The target is a cyclic nucleotide-binding domain-containing protein from Nocardioidaceae, possibly just one domain of it.

Target sequence: MRRDRFAPDPETIARLKELSGLNDNDVQKVAELGRLVHLPDSWSLILETTPADAAYYILEGEVSVRRGGEEVATLGPGTFIGEAAIMNHSIRSAAVVTKTEVTALNFTPESGRELVAAVPSIGEAIAEADAERTADNAGE

Starting minibinder sequence: SKLEELKKAVEKLVENRDKATVEDFVELKRQFEEAFVDGNFSGEDRKIIKELYPQFVELFEEYRARKQ

Computed backbone of the complex, before any changes:
């Protein structure tokens, strides 16, 4: 394997640290718990009205938040998408679709819960992003 | 192969769409997303999966419209 099969990618570590402001130890934990994904443009990260099954931390690219076919917000690097899967929330009322190619860390509900337990400051960031990004972004 | 399994899963969902549950769609979406986890699929397979994904999304949108 050209990369170490168990080590997080150095570029991912550097980008994550830049975006999150976390110390080296916590950045390592986030990178180890997440799975790096490289999504094409026009990819549906979140299907509207489905149970939350994954969360993403965007490293590069932009996504469109859509409700009923209408774009209500755009989000970029340093934001969590699908945090309901981590926060044990119910159905998401908005779809999320990539506008560009997107590089992100992907978390399952299990790995997301482990993340919040291991890095409590990330739980605070998730809560802040959720509060800012919910339907109130329609005023942008 | 995993690509063949994904194609069959989409076909099965199309054939059984009247009985599909939201859980069926969530599970299949998860399978699609595995294609883009680093190291899981070849670039050629990812290209095919990217072309297949819109069909899945359309099927889900039809399902959602029927449930409203």
């Amino acid at each position: 394997m050209r990369r170490d099969r168990f080590a997080p990618d150095p570029e991912t570590i550097a980008r994550l640290k830049e975006l999150s402001g976390l110390n080296d130890n916590d950045v390592q934990k986030v990178a180890e718990l997440g799975r790096l994904v490289h999504l094409p443009d026009s990819w549906s990260l979140i299907l509207e009205t489905t149970p939350a099954d994954a969360a993403y931390y965007i490293l590069e690219g932009e996504v469109s938040v859509r409700r009923g076919g209408e774009e209500v917000a755009t989000l970029g690097p340093g934001t969590f998408i699908g945090e309901a899967a981590i926060m044990n929330h119910s159905i998401r009322s908005a779809a999320v679709v990539t506008k560009t190619e997107v590089t992100a860390l992907n978390f399952t509900p299990e790995s997301g819960r482990e993340l919040v337990a291991a890095v409590p400051s990330i739980g605070e960031a998730i809560a802040e992003a959720d509060a800012e990004r919910t339907a109130d972004n329609a005023g942008e | 192969s995993k690509l063949e399994e994904l194609k069959k899963a989409v076909e099965k969902l199309v054939e059984n769409r009247d009985k599909a549950t939201v859980e069926d769609f969530v599970e299949l979406k998860r399978q699609f997303e595995e294609a883009f986890v680093d190291g899981n699929f070849s670039g050629e397979d990812r290209k095919i999966i990217k072309e297949l994904y819109p069909q899945f999304v359309e099927l889900f949108e039809e399902y959602r419209a029927r449930k409203q």

Every structure and every effect on binding described here comes from a computer model's assessment of the interface, and none is measured.

What happens when the binder's second helix takes Phe32 to Tyr, Phe36 to Leu and Val37 to Ser? The variant is far less likely to bind, by the model, which cannot place it with confidence. In the starting design, both phenylalanines rest against the target's Trp43, Phe36 also meets His38, Leu39 and Pro40, and Val37 touches the target's own Val37. Disturbing this largely hydrophobic patch probably costs too much, though no single substitution can be blamed.

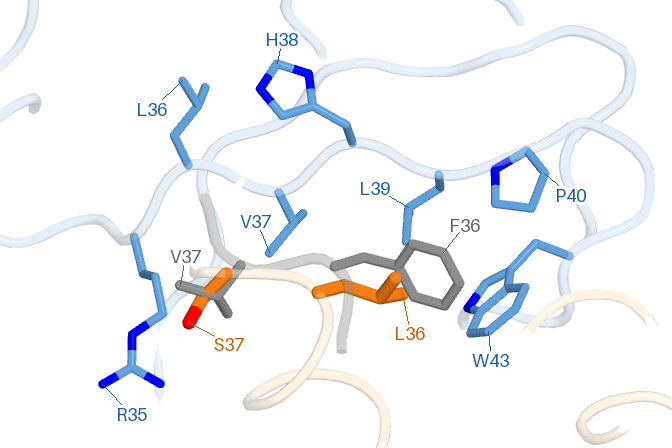
Phe36 to Leu and Val37 to Ser near target Val37, His38 and Trp43, with old side chains gray, new ones orange and target residues blue. Each close-up shows one of several predicted models, with close polar atoms joined by dashes; the description keeps to bonds found in a majority of the models.

What does Lys50 to Ile do in the binder's third helix? Predicted affinity is essentially unchanged, so the starting design remains the current lead. Isoleucine keeps the contact with target Pro40 but gives up the salt bridge to Asp41, while elsewhere the binder's Asp38 gains a hydrogen bond to target His38. That salt bridge appears dispensable.

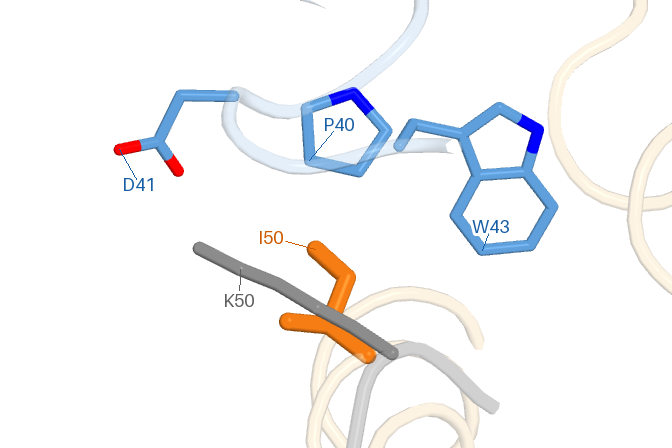
Lys50 to Ile beside target Pro40, Asp41 and Trp43.

How does the binder fare with Glu34 to Leu, Phe36 to Tyr and Val57 to Leu? It ranks worse. Leucine at 34 cannot form the salt bridge to target Arg35. Tyr36 still lies against the target's Leu39, Pro40 and Trp43, but the backbone hydrogen bond to His38 is gone, as is the salt bridge from binder Lys50. Leu57 only grazes the target, which seems little compensation.

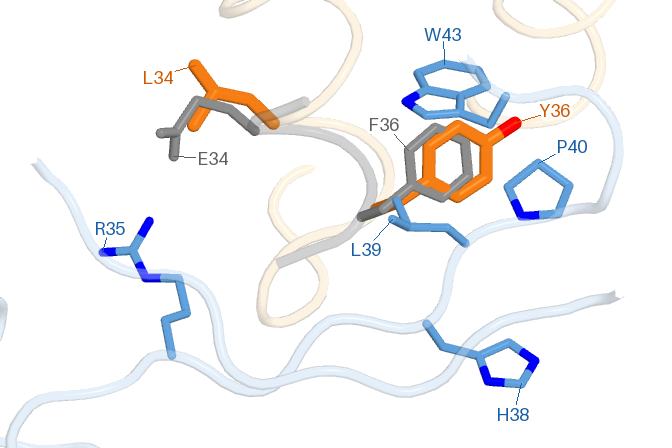
Phe36 to Tyr and Glu34 to Leu, with target Arg35, His38 and Trp43.

What comes of Lys29 to Glu, Arg30 to Glu, Glu33 to Asp and Phe60 to Leu? Predicted affinity decreases sharply, and no reliable complex emerges. The binder's Lys29 normally pairs with target Asp53 and hydrogen-bonds to the backbone of Leu45, so a glutamate there would put like charges together. Shorter side chains at 33 and 60 may also fall short of the target's Tyr56 and Leu47, respectively.

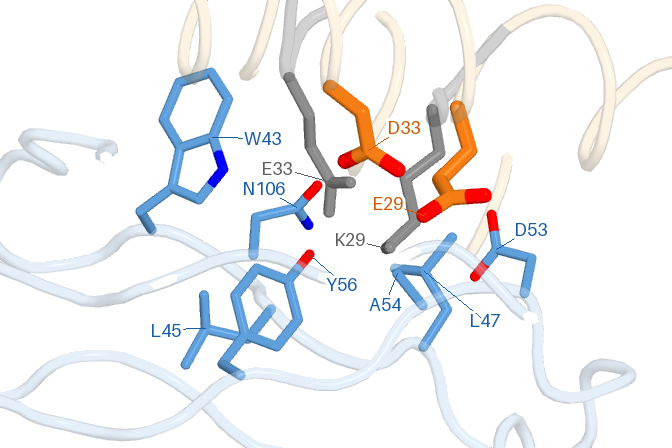
Lys29 to Glu and Glu33 to Asp near target Leu45, Asp53 and Tyr56, with the variant laid onto the earlier design's pose.

What about Val26 to Tyr, Glu33 to Tyr and Arg64 to Tyr? The variant ranks worse, despite many new contacts. Tyr33 nestles among the target's Leu39, Trp43, Leu45 and Tyr56, Tyr26 hydrogen-bonds to the backbone of Pro51, and Tyr64 trades a salt bridge with Glu48 for contact with Thr49 through Pro51. However, binder Lys29 and Phe56 lose target Leu47, so the bulky rings may be unsettling the existing fit.

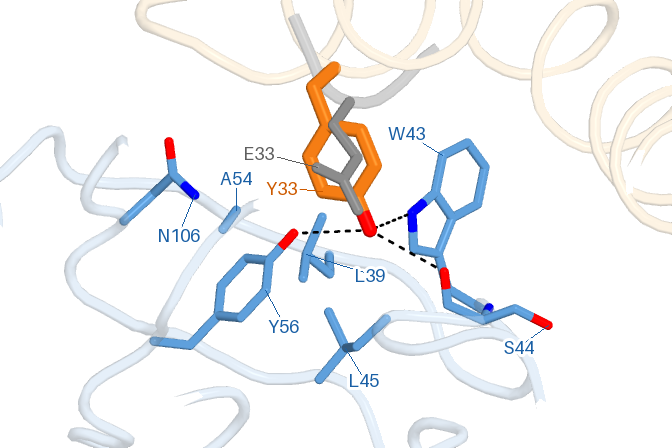
Glu33 to Tyr among target Leu39, Trp43, Leu45 and Tyr56.

And Glu33 to Gln on its own? Predicted affinity increases, and this variant becomes the current lead. Glutamine keeps the hydrogen bond to target Tyr56. Binder Asp38 gains one to target His38, but that also happened with Lys50 to Ile, to no benefit. A likelier explanation is that a neutral amide is easier to bury here than a charged group of the same size.

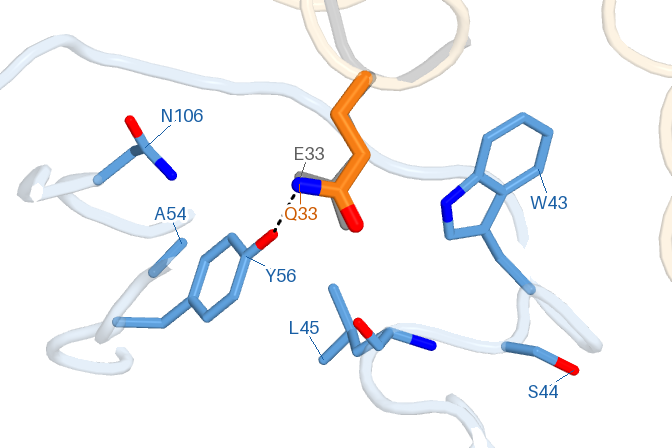
Glu33 to Gln near target Trp43, Leu45 and Tyr56.

How does the current lead respond to Glu34 to Arg, Phe36 to Met and Asp38 to Glu? It becomes less likely to bind, by the model. Arg34 loses the pairing with target Arg35, whose charge it now shares. Met36 holds only Trp43, and Glu38 gives up hydrogen bonds to the target's Leu36 and His38. The binder seems to loosen along this strand, with Gln33 also letting go of target Tyr56.

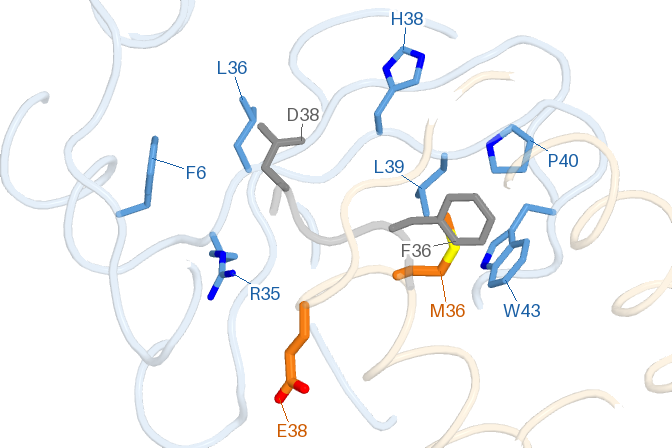
Phe36 to Met and Asp38 to Glu, with target Arg35, Leu36, His38 and Trp43.

What if Phe36 to Met comes with Lys12 to Glu and Val57 to Ile? This combination ranks better and takes over as the current lead. Met36 touches target Leu39 and Trp43, though the backbone bond to His38 is lost. Ile57 settles against target Ser44, which valine only brushed, while Glu12, in the first helix, makes no lasting contact. The credit cannot be divided, but methionine is evidently acceptable at 36.

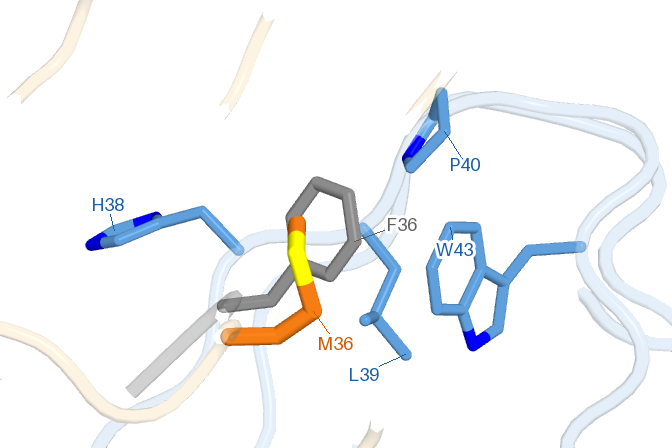
Phe36 to Met beside target His38, Leu39, Pro40 and Trp43.

What follows from Val10 to Leu, Val22 to Ala, Val37 to Asn and Tyr53 to His? Predicted affinity increases, and all four are carried forward. Asn37 still touches the target's Val37 and adds a hydrogen bond to the backbone of His38, a plausible gain since an amide suits an exposed strand edge. His53 stays against target Trp43 and Ser44, without tyrosine's hydrogen bond, and binder Asp38 releases target Leu36. Ala22 makes only glancing contact, and Leu10 none.

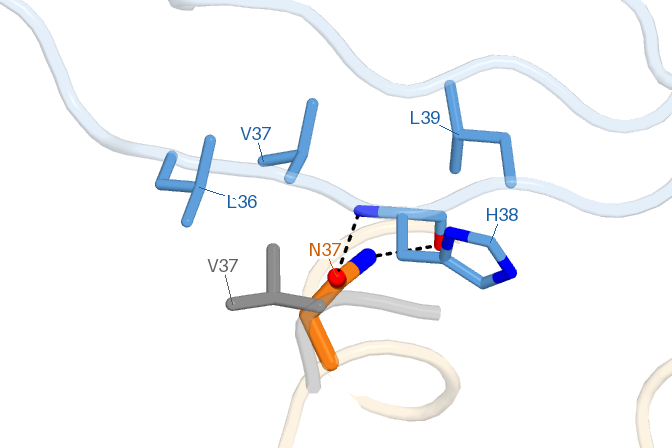
Val37 to Asn along target Leu36 to Leu39, with the old binder laid onto the new pose.

Where do Glu23 to Ser, Glu34 to Asp, Gly39 to Pro and Pro54 to Lys leave the design? It is more likely to bind, by the model, and becomes the current lead. Asp34 preserves the salt bridge to target Arg35, Ser23 eases away from Pro51, and binder Ala22 settles onto target Thr50. These contacts explain little. Neither Pro39 nor Lys54 holds the target, but stiffening a loop and removing a proline from a helix could steady the binder's fold.

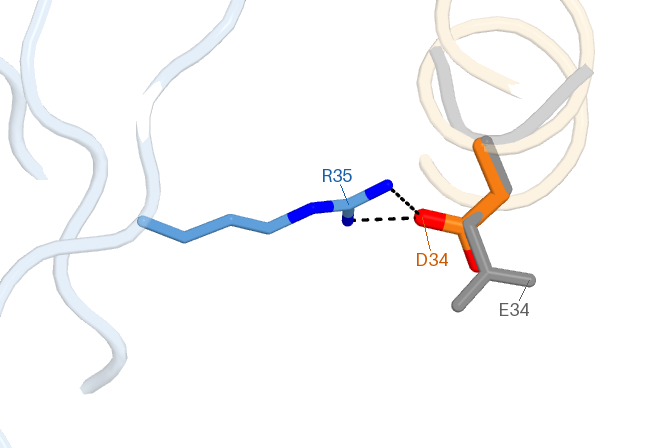
Glu34 to Asp opposite target Arg35.

Do Glu11 to Ser, Arg46 to Lys and Leu59 to Val make a difference? The variant ranks about the same, and the current lead stays. None of these binder positions has a lasting contact with the target, before or after. Binder Gln33 slips off target Val37 at no apparent cost.

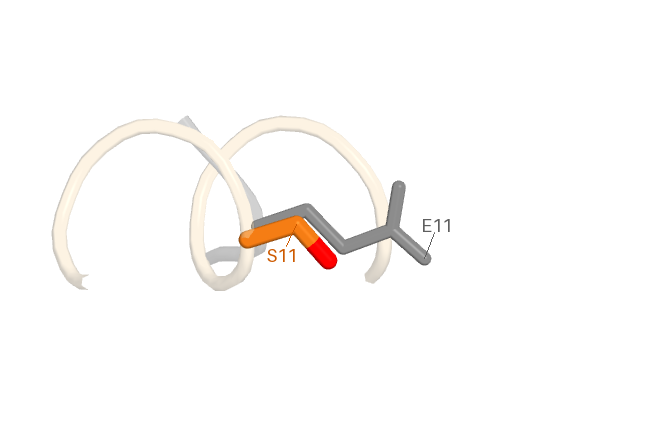
Glu11 to Ser, with no target residue close enough to draw.

What is the effect of Ala22 to Met, Ser23 to Lys, Asn37 to Met and His53 to Thr? Predicted affinity decreases. Met37 reaches the target's Arg35 and Asn106 but drops the hydrogen bond to His38. Thr53 loses target Ser44, Met22 only skims Thr50, and Lys23 finds no partner. Binder Lys29 also parts from target Asp53, and Phe32 from Trp43, suggesting a less favorable seating overall.

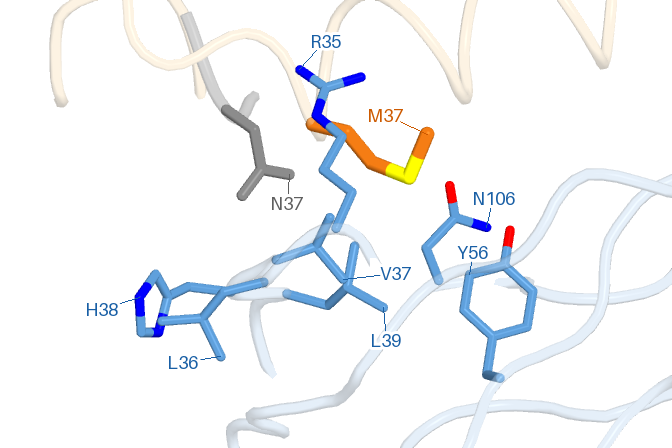
Asn37 to Met near target Arg35, Val37, His38 and Asn106.

How do Val26 to Pro, Asp34 to Glu, Ile49 to Thr and His53 to Asn play out? The variant ranks far worse. Proline lacks the backbone hydrogen a helix needs and may distort the second helix, where both position 26 and Lys29 lose target Asp53. Thr49 gives up isoleucine's contact with target Trp43, and Asn53 loses Ser44. Glu34 now hardly reaches target Arg35, although it served well in earlier leads.

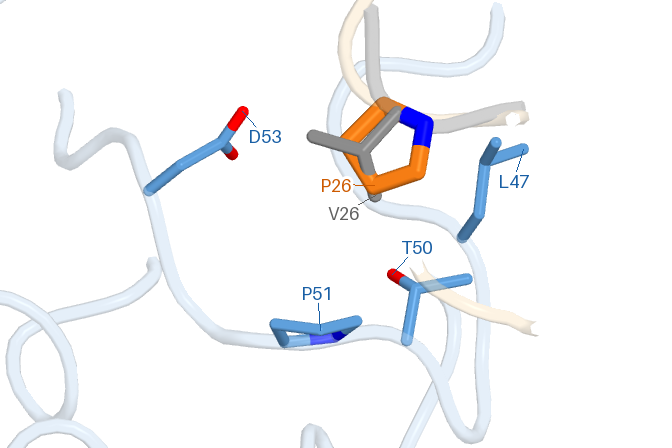
Val26 to Pro beside target Thr50, Pro51 and Asp53.

What does the model make of Lys29 to Met, Asn37 to Val, Lys50 to Leu and Phe60 to Arg? Predicted affinity decreases steeply, with no dependable placement on the target. Methionine cannot replace lysine's salt bridge to target Asp53, and arginine brings a charge to where Phe60 covered Leu47 and Thr50. These are the likelier causes, since Val37 and a hydrophobic residue at 50 were both tolerated earlier.

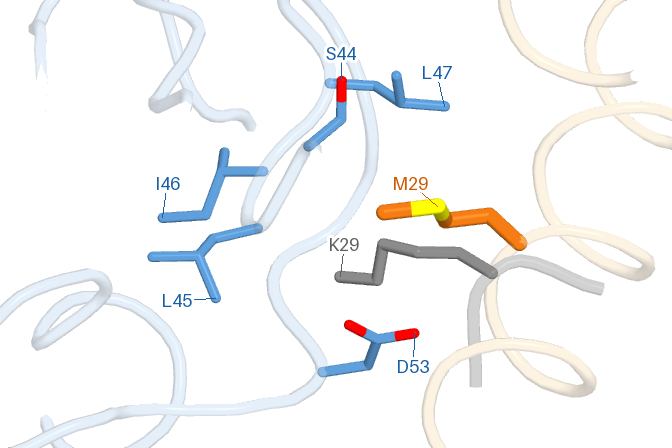
Lys29 to Met near target Leu45, Leu47 and Asp53.

What does Phe60 to Met do alone? The binder is less likely to bind, by the model. Methionine still touches target Leu47 but no longer reaches Thr50. As this is the only substitution, it suggests that the broad, rigid ring covers this loop better than a flexible chain does.

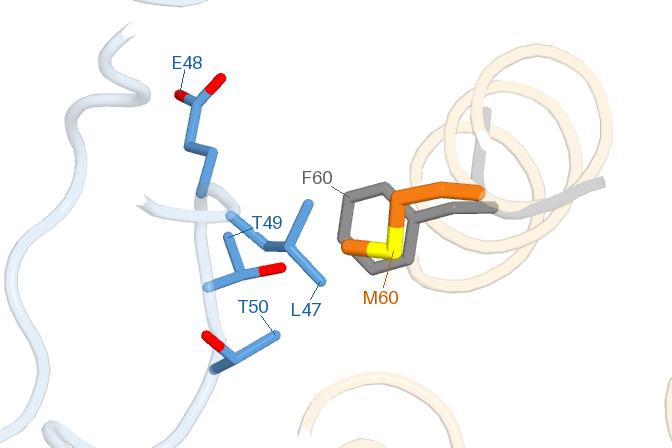
Phe60 to Met beside target Leu47 through Thr50.

And Glu11 to Ser by itself? Predicted affinity holds steady, and the current lead is kept. Neither side chain engages the target from this spot in the binder's first helix, consistent with the earlier variant that carried it.

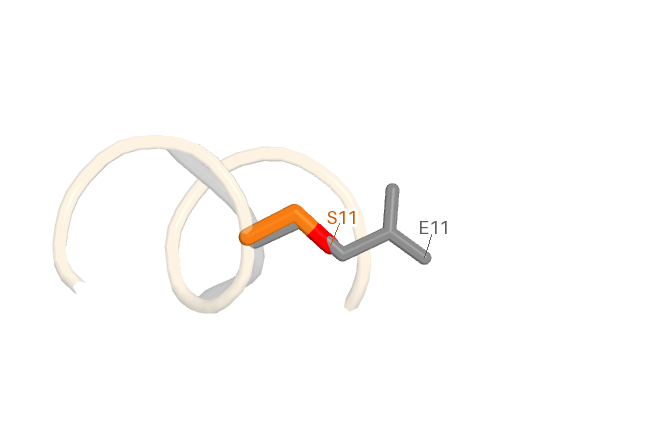
Glu11 to Ser, too distant from the target for any of its residues to appear.

What happens with Asp38 to Ile, Asn40 to Asp, His53 to Phe and Ile57 to Lys? The variant ranks worse. The loop positions 38 and 40 stay clear of the target, and Phe53 matches histidine's contacts with Trp43 and Ser44. Lys57 swaps contact with target Ser44 for a hydrogen bond to the backbone of Ser42. The cost may lie elsewhere, as binder Lys29 loses target Asp53 and Gln33 loses Val37 and Asn106.

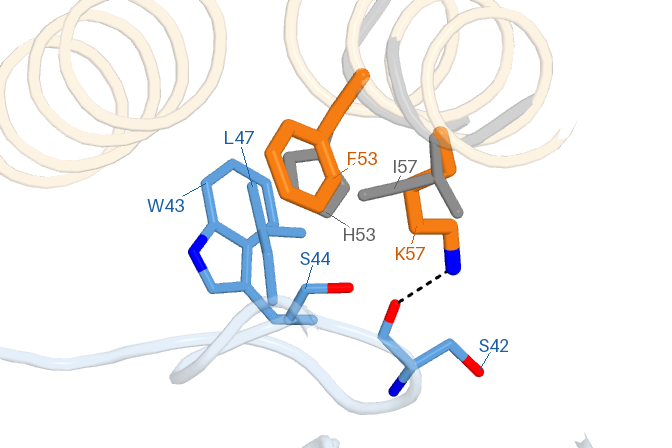
His53 to Phe and Ile57 to Lys near target Ser42, Trp43 and Ser44.

How does the design take Arg30 to His, Asn37 to Asp, His53 to Tyr and Arg64 to Lys? It is much less likely to bind, by the model. Asp37 loses the hydrogen bond to the backbone of target His38, perhaps because a carboxylate cannot donate one as an amide can. Lys64 drops the salt bridge to target Glu48, and binder Lys50 the one to Asp41. His30 gains contact with target Asp53 and Tyr53 hydrogen-bonds to Ser44, apparently without making up the difference.

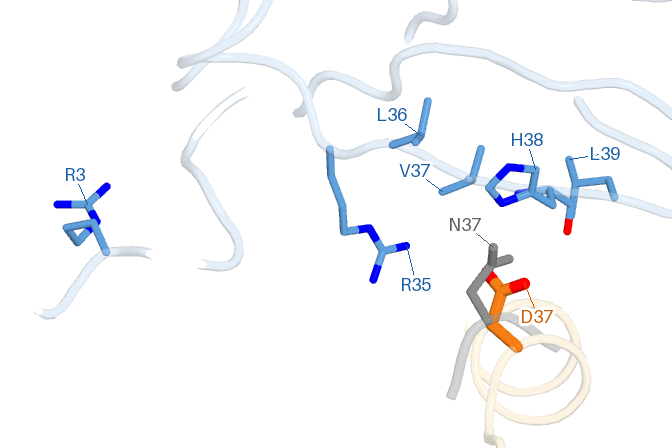
Asn37 to Asp beside target Val37 and His38.

The best design overall is the lead reached with Glu23 to Ser, Glu34 to Asp, Gly39 to Pro and Pro54 to Lys. It ranks far better than the start, with a confidently predicted interface.

Final sequence: SKLEELKKALEELVENRDKATASDFVELKRQFQDAMNDPNFSGEDRKIIKELHKQFIELFEEYRARKQ

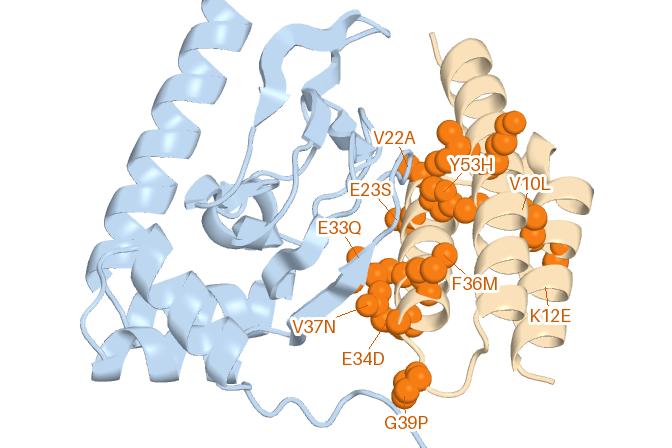
The final complex, with the target pale blue, the binder pale orange and side chains that differ from the start as orange spheres.

The predictions favor a binder whose second and third helices cover the target's hydrophobic surface. Binder Phe32, Met36, Ile49 and His53 gather around target Trp43, with Ile57 against Ser44. Phe56 and Phe60 cover target Leu47, while Phe60 and the compact Ala22 and Val26 meet Thr50.

Among polar contacts, the model prefers a neutral glutamine at binder position 33, facing target Tyr56 and Asn106, and the best design sets Asn37 against the backbone of target His38. It pairs Lys29 with target Asp53, an acid at 34 with Arg35, and Arg64 with Glu48, whereas the salt bridge from Lys50 looks optional. Only the preferences for Gln33 and Phe60 are isolated by single substitutions; the rest are inferred from combinations. On that evidence, the predictions argue against removing the positive charge at 29, replacing the ring at 60, putting proline at 26 or an acid at 37, and crowding the interface with tyrosines.